The target was an RNase A-like domain-containing protein from Paraburkholderia.

Target sequence: MEHEARTLNGTGGHTLLKHVGKDEAWLRQRLKDEPWIPAATSFKDQRTAERAISEVMMADADRIRLWARSTGMRAPLRITKHVSEDIGYGIVRKTGGLVMGNKVLVVLKGETYNGMPYYVLTAFVDL

Starting binder sequence: VDDDDFFEFQSMVKHFLETNPNPTAEELRAMRREARRYEKNPSPDQRRYLDELLSMIRSKLRRRQ

The predicted pose of the binder on its target:
């Protein structure tokens, strides 16, 4: 009934789906449609995206915990980190080629619910 | 508009400007076009951001021709 609960599931919602499983034609069309972006990227699939996000969050767990306790928690936390394997791909505008990537941006949004700390707002492959 | 979609847009703009501090006029016009898509129904916070972003784009365009 109420899909607003995606803010509480910790994996992002339709925003994350825009960055999962996109083929080369879709990525090239995105570069045409949005001429200001330097790259169009995708995770390989949903399972790979979830694994990559989990790796980033576990690696920075202390940073996330401190951020979640701070008075600035309402400001989103942006974490960019290299993960252990190639988890996605993209097309860089300057070179035009399809390349693999293992650098991930994860964006957390803090919301306070009597002990509920935050959720994954979005994530994408950073090239 | 949906807050998650808008936040992603803000994050992309921030990334772009940090890595490309002197955008071309074509890039600025494209960013303005995307920003204007969000003006149809912005929240108060979104409107404040859009006003600031569009003002910055206008200023940069006036300097470059």
């Amino acid at each position: 009934m109420e899909h607003e609960a995606r803010t509480l599931n910790g994996t992002g919602g339709h925003t994350l789906l825009k960055h999962v499983g996109k083929d080369e034609a879709w990525l090239r069309q995105r570069l045409k449609d949005e001429p200001w972006i330097p790259a169009a990227t995708s995770f390989k699939d949903q399972r790979t995206a979830e694994r990559a996000i989990s790796e980033v969050m576990m690696a920075d767990a202390d940073r996330i915990r401190l951020w979640a306790r701070s008075t600035g928690m309402r400001a989103p936390l942006r974490i960019t980190k290299h993960v252990s394997e190639d988890i996605g791909y993209g097309i860089v505008r300057k070179t035009g080629g399809l390349v693999m990537g293992n650098k991930v941006l994860v964006v957390l949004k803090g919301e306070t619910y009597n002990g509920m700390p935050y959720y994954v707002l979005t994530a994408f492959v950073d090239l | 508009v949906d807050d998650d979609d808008f936040f992603e847009f803000q994050s992309m703009v921030k990334h772009f400007l940090e890595t490309n501090p002197n955008p071309t006029a074509e890039e600025l016009r494209a960013m303005r076009r995307e920003a204007r898509r969000y003006e149809k129904n912005p929240s108060p916070d979104q409107r404040r951001y859009l006003d600031e972003l569009l003002s910055m784009i206008r200023s940069k365009l006036r300097r470059r021709q």

All structures and effects on binding described here are a prediction model's plausible guesses, not measurements.

## Candidate 1: Val13Ala

Val13Ala was strongly favored by the calculation over the starting binder and was carried forward. In binder helix 1, valine had rested against target Trp36, which alanine only grazed. Elsewhere, binder Glu8 gained a hydrogen bond to target Thr122, while binder Phe7 left target Leu121. Removing two methyl groups may have let the helix settle differently.

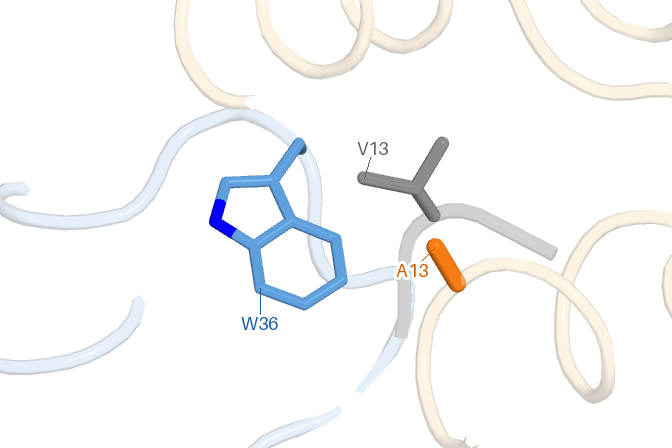
Val13Ala beside target Trp36, with the old side chain gray, the new one orange and the target blue. The close-ups each come from a single predicted structure, whose polar contacts are dashed; the discussion ignores those that don't recur across predictions.

## Candidate 2: Phe16Val/Arg48Tyr

The calculation favored Phe16Val/Arg48Tyr, making it the best design so far. Binder Val16 kept phenylalanine's contacts with target Trp36 and Pro38 but gave up Ile37 and Phe124. In binder helix 3, Arg48 had brushed target Met73, whereas tyrosine found no lasting partner. These contacts did not readily explain the gain, and neither replacement was tested alone.

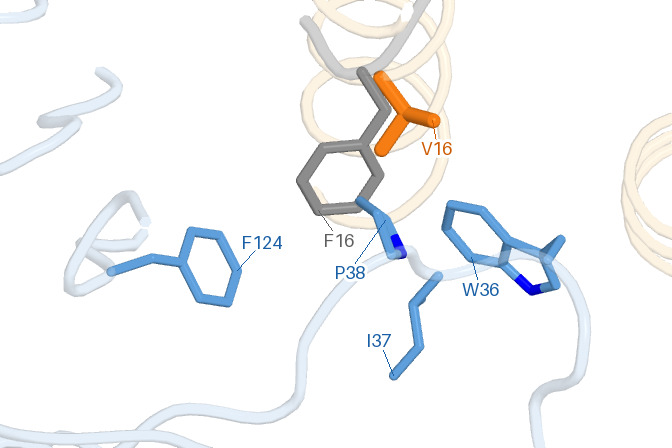
Phe16Val with target Trp36, Ile37, Pro38 and Phe124.

## Candidate 3: Asp5Glu/Met12Val/Ala25Leu/Glu27Gln

Together, Asp5Glu/Met12Val/Ala25Leu/Glu27Gln were favored, and all four were kept. Binder Val12 touched target Trp36 and Phe124, as methionine had, while binder positions 5 and 25 had no stable contacts before or after. In binder helix 2, Gln27 settled against target Trp36, which glutamate had only skimmed. A neutral amide may suit that aromatic neighbor better, though its contribution was not isolated.

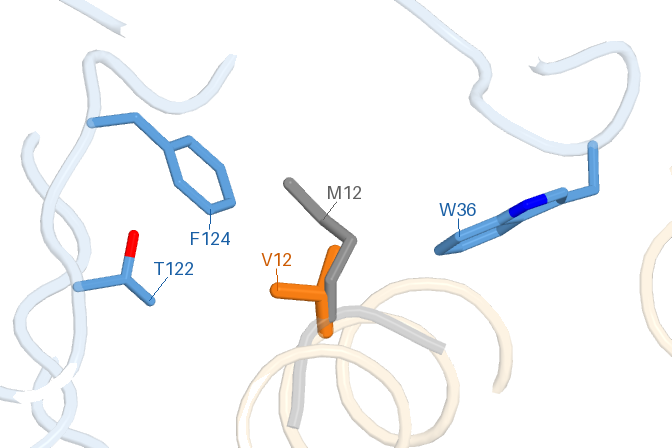
Met12Val with target Trp36, Thr122 and Phe124.

## Candidate 4: Phe7Gln

The calculation was indifferent to Phe7Gln, so the best design so far stood. In binder helix 1, glutamine preserved the contact with target Pro76 but lost that with Lys109, and binder Lys14 parted from target Arg78. An aromatic ring seemed dispensable here.

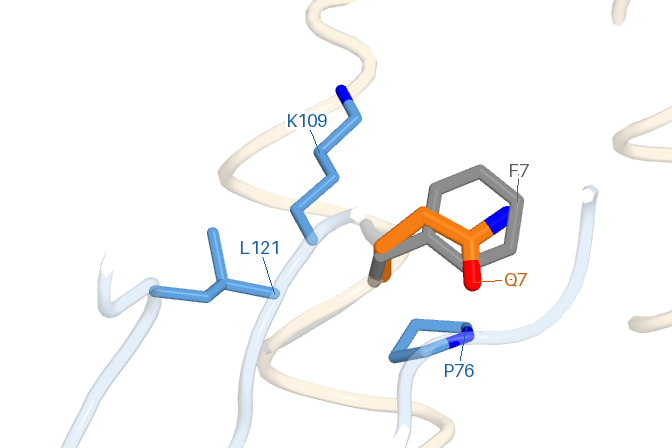
Phe7Gln near target Pro76, Lys109 and Leu121.

## Candidate 5: Val12Phe

Val12Phe was neither favored nor disfavored and was not kept. The ring reached target Ile37 as well as Trp36 and Phe124, while binder Glu8 lost its hydrogen bond to target Thr122. This hydrophobic patch apparently accepted extra bulk without rewarding it.

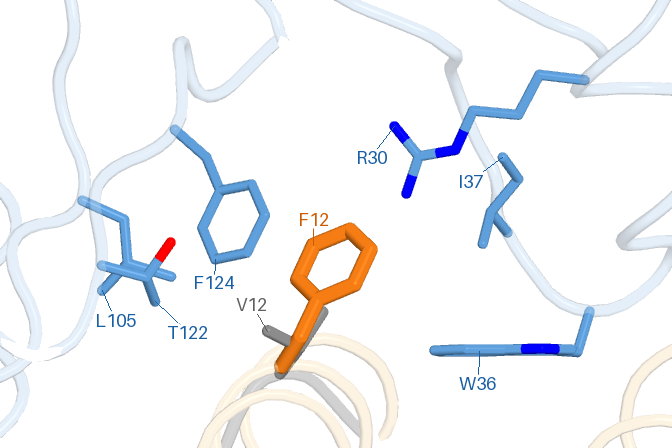
Val12Phe among target residues including Trp36, Ile37 and Phe124.

## Candidate 6: Asp45Lys

Asp45Lys came out about level with the best design so far and was set aside. In binder helix 3, aspartate had only grazed target Met73. Lysine lay against it, hydrogen-bonded to the target's Arg74 backbone and formed a salt bridge with target Glu111. The cost of ordering and desolvating a flexible, charged side chain may have offset these additions.

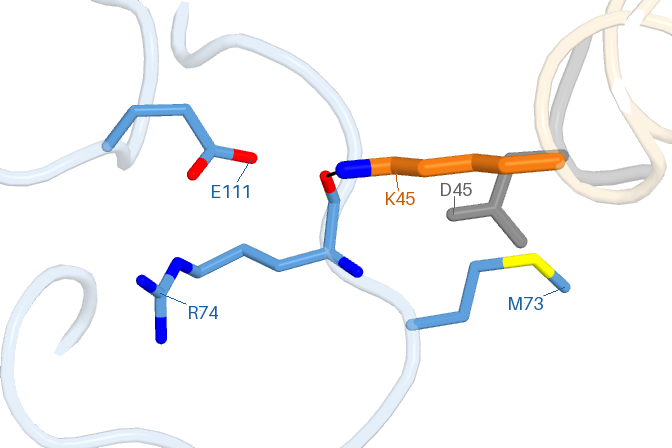
Asp45Lys with target Met73, Arg74 and Glu111.

## Candidate 7: Asp3Tyr

The calculation disfavored Asp3Tyr, and it was dropped. At the start of binder helix 1, tyrosine still touched target Lys109 but could not reproduce aspartate's salt bridge. Binder Asp4 also lost its bridge to that lysine, suggesting that negative charge at position 3 helped hold this end of the helix.

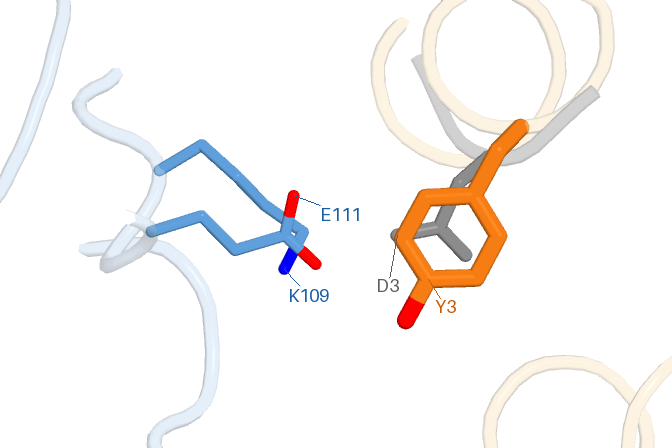
Asp3Tyr near target Lys109 and Glu111.

## Candidate 8: Asp45Phe/Tyr49Phe

Asp45Phe/Tyr49Phe made little difference to the calculation and was not adopted. In binder helix 3, position 45 exchanged a glancing contact with target Met73 for packing against Arg74. Binder Phe49 stayed on target Ala75, without tyrosine's hydrogen bond to that backbone or its contact with target Met73. This target loop seemed undemanding.

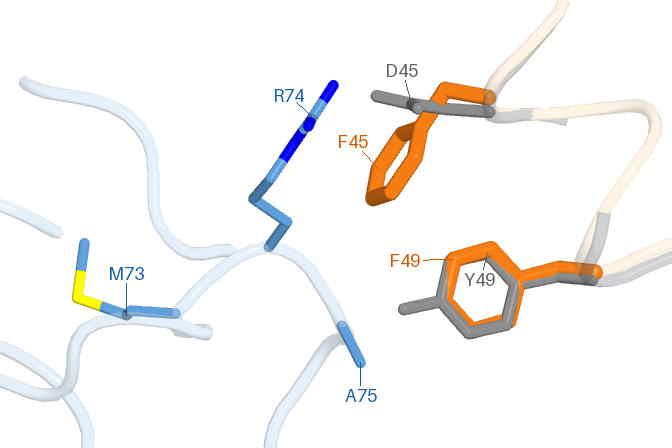
Asp45Phe/Tyr49Phe beside target Met73, Arg74 and Ala75.

## Candidate 9: Phe9Trp/Lys14Gln/His15Thr/Met31Leu

Phe9Trp/Lys14Gln/His15Thr/Met31Leu was strongly disfavored and discarded. Binder positions 9 and 31 still met target Trp36, and binder Gln14 touched target Arg78 without lysine's like charge. Binder Thr15 retained target Leu105 but lost histidine's hydrogen bond to Asp126, and binder Asp4 lost its salt bridge to target Lys109. Those losses could have mattered, but no single replacement could be blamed.

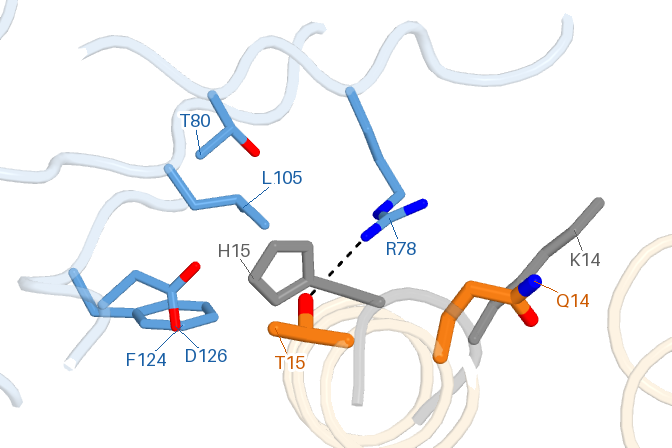
Lys14Gln/His15Thr with target residues including Arg78, Leu105 and Asp126.

## Candidate 10: Asp4Tyr/Glu8Gln

The calculation heavily disfavored Asp4Tyr/Glu8Gln, which went no further. Binder position 4 lost its salt bridge to target Lys109 and hydrogen bond to Tyr119, and binder Asp3 also left that lysine. Binder Gln8 still hydrogen-bonded to target Thr122 but lacked glutamate's bridge to Lys18. Removing two acids probably spoiled the charge match with the target's lysines.

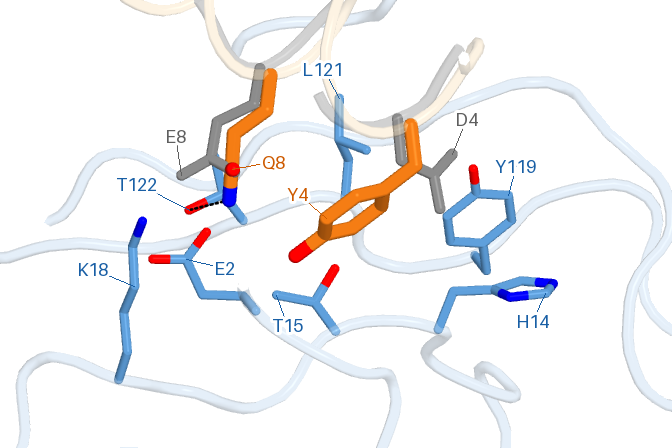
Asp4Tyr/Glu8Gln with target residues including Lys18, Tyr119, Leu121 and Thr122.

## Candidate 11: Tyr49Phe

On its own, Tyr49Phe drew no clear preference from the calculation, so tyrosine stayed. Phenylalanine kept the packing against target Met73 and Ala75 but, lacking a hydroxyl, lost the hydrogen bond to the latter's backbone. That bond apparently added little, perhaps because water could satisfy the same groups.

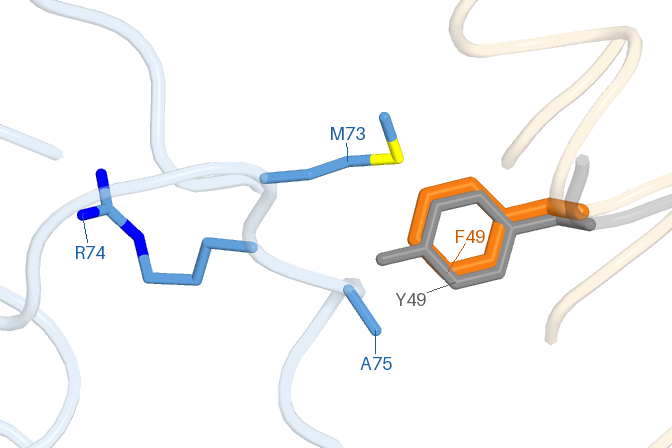
Tyr49Phe with target Met73, Arg74 and Ala75.

## Candidate 12: Asp3Gln/Met31Phe

Asp3Gln/Met31Phe was disfavored and left behind. Binder Gln3 made no lasting contact, and both salt bridges to target Lys109 disappeared. Binder Phe31 met target Trp36 as methionine had, but binder Val12 lost that contact while binder Glu34 gained it. The charge loss echoed Asp3Tyr, although the rearranged packing may also have contributed.

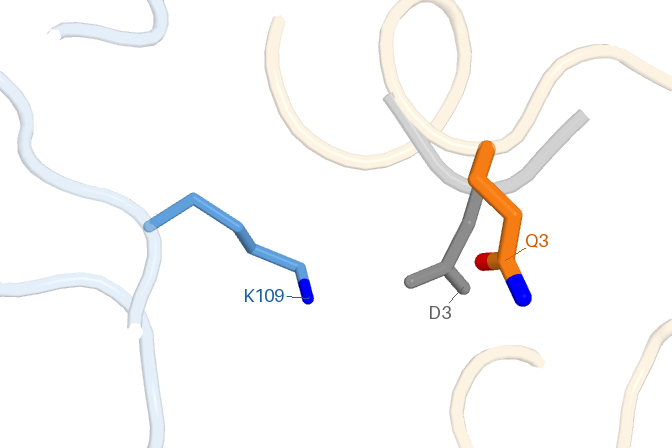
Asp3Gln beside target Lys109.

## Candidate 13: Asp4Asn/Val16Trp

With Asp4Asn/Val16Trp the calculation was essentially unchanged, and neither was kept. Binder Asn4 preserved the hydrogen bond to target Tyr119 without the salt bridge to Lys109. Binder Trp16 stayed on target Pro38 and traded Trp36 for Phe124. Unless opposing effects cancelled, neither charge at position 4 nor small size at 16 was essential.

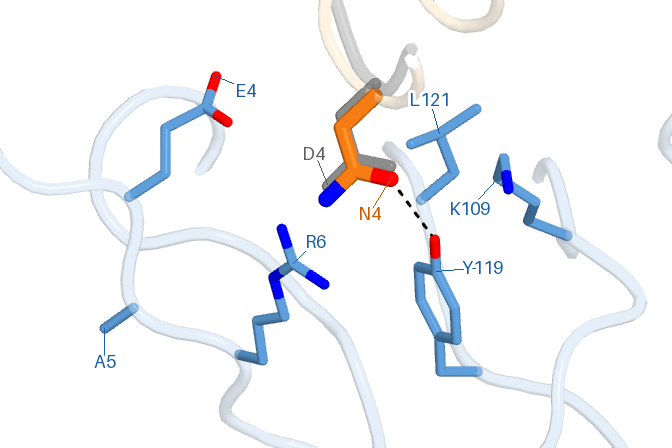
Asp4Asn with target residues including Lys109, Tyr119 and Leu121.

## Candidate 14: Lys60Arg

Lys60Arg proved neutral in the calculation and was not retained. Near the end of binder helix 3, neither side chain engaged the target consistently, so exchanging one positive charge for another presumably changed little.

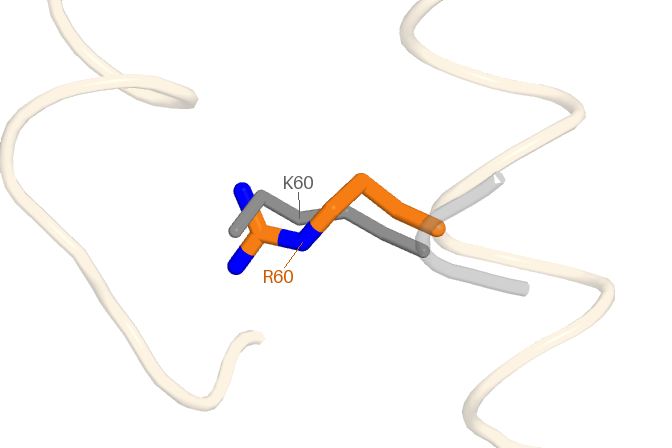
Lys60Arg, with no target residue close enough to draw.

## Candidate 15: Gln27Ile/Met31Lys

The pair Gln27Ile/Met31Lys was disfavored by a wide margin and dropped. In binder helix 2, Ile27 scarcely reached target Trp36, while Lys31 kept methionine's contact with it. Binder Phe9, Val12 and Ala13 all lost that tryptophan. A new charge, a branched neighbor or both may have disrupted the hydrophobic cluster around its ring.

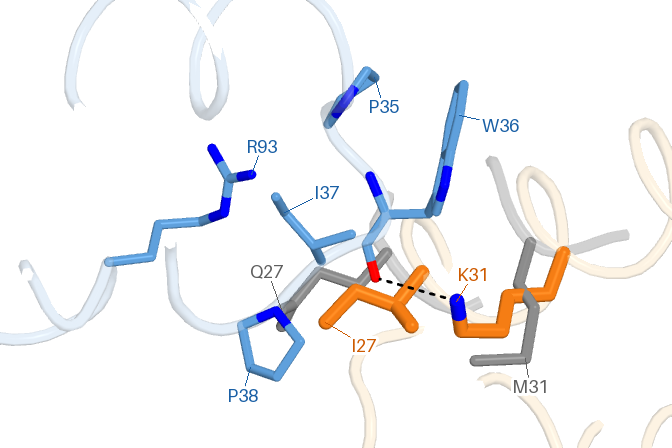
Gln27Ile/Met31Lys with target Pro35, Trp36, Ile37, Pro38 and Arg93.

## Candidate 16: Phe7Tyr

The calculation treated Phe7Tyr as roughly equivalent, and phenylalanine remained. Both rings lay against target Pro76 and Lys109, and the added hydroxyl found no new partner. As with glutamine, binder position 7 appeared tolerant.

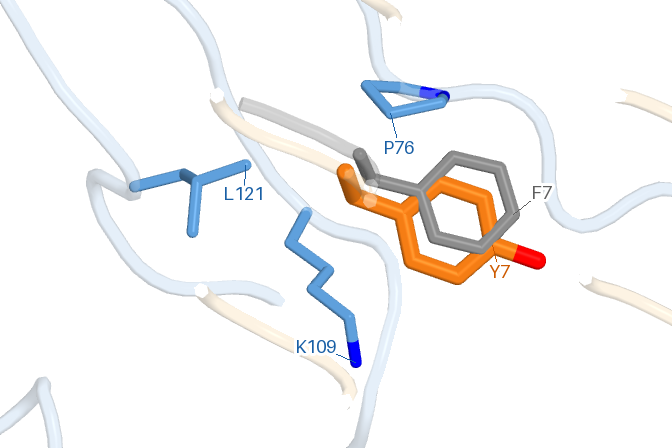
Phe7Tyr near target Pro76, Lys109 and Leu121.

## Candidate 17: Glu8Thr/His15Arg

Glu8Thr/His15Arg was sharply disfavored and was not carried forward. Binder Thr8 kept the hydrogen bond to target Thr122 but lost the salt bridge to Lys18. Binder Arg15 replaced histidine's hydrogen bond to target Asp126 with a salt bridge, yet approached the positively charged target Lys103. Lost attraction, new repulsion or both could have been responsible.

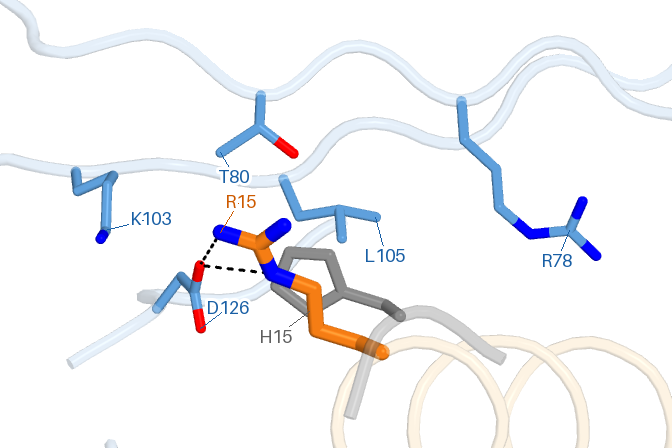
His15Arg among target residues including Lys103, Leu105 and Asp126.

## Candidate 18: Asp3Glu/Tyr49Phe

Asp3Glu/Tyr49Phe roughly tied with the best design so far and did not displace it. Binder Phe49 again lacked the hydrogen bond to the target's Ala75 backbone. Binder Glu3 only brushed target Lys109, and both salt bridges to it vanished. Since the disfavored candidates with tyrosine or glutamine here also lost those bridges, negative charge may have mattered more than exact pairing.

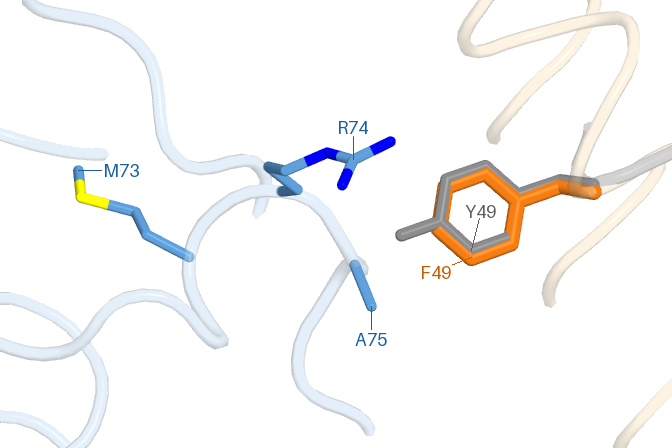
Tyr49Phe beside target Met73, Arg74 and Ala75.

## Candidate 19: Phe9Ala

Phe9Ala was disfavored by the calculation and discarded. Unlike phenylalanine, alanine did not hold contact with target Trp36. Binder Val12, Ala13 and Val16 lost it too, although binder Glu34 gained it. The phenyl ring probably helped seat the tryptophan against helix 1.

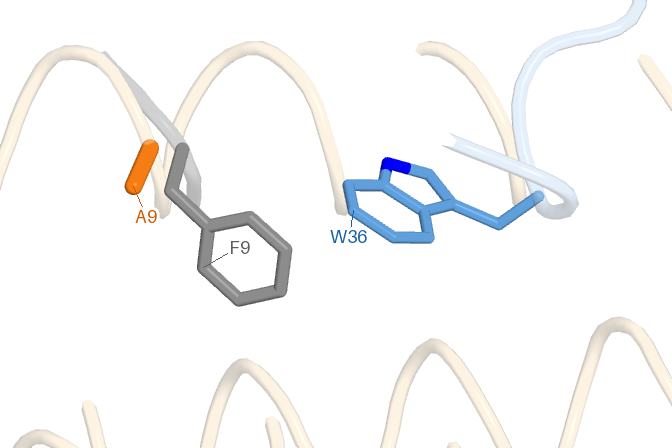
Phe9Ala beside target Trp36.

## The resulting design

Candidate 3 was the best overall, strongly favored over the start and with a confidently predicted interface. It carried Asp5Glu/Met12Val/Val13Ala/Phe16Val/Ala25Leu/Glu27Gln/Arg48Tyr.

Final binder sequence: VDDDEFFEFQSVAKHVLETNPNPTLEQLRAMRREARRYEKNPSPDQRYYLDELLSMIRSKLRRRQ

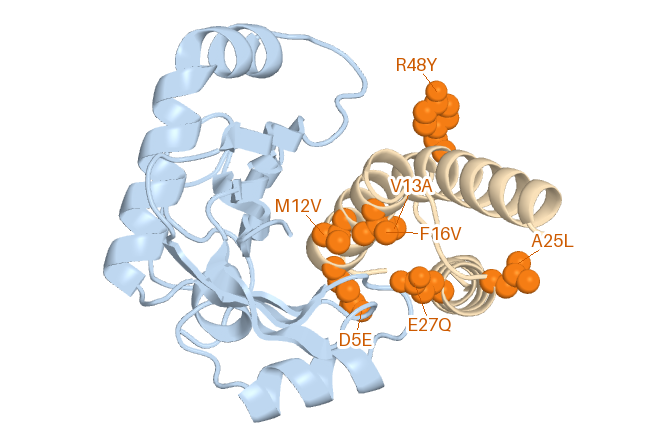
The final complex, with the target pale blue, the binder pale orange and side chains that differ from the start as orange spheres.

## What the predictions favored

The predictions favored a largely hydrophobic cradle for target Trp36, formed by binder Phe9, Val12, Ala13, Val16, Gln27, Ala30 and Met31. Single replacements supported alanine over valine at 13 and phenylalanine over alanine at 9, whereas 12 and 16 appeared to accept larger hydrophobic residues.

They also favored designs with an acid at binder position 3 near target Lys109, a hydrogen-bonding side chain at 4 for target Tyr119, glutamate at 8 for target Lys18 and Thr122, and histidine at 15 for target Leu105 and Asp126. The evidence for 4, 8 and 15 came only from combined replacements.

The changes to avoid, by these predictions, were removing the charge at binder position 3 or 8, stripping the ring from 9, and pairing isoleucine at 27 with lysine at 31. Binder positions 7, 45, 49 and 60 tolerated what was tried, and extra contacts alone did not ensure better predicted binding.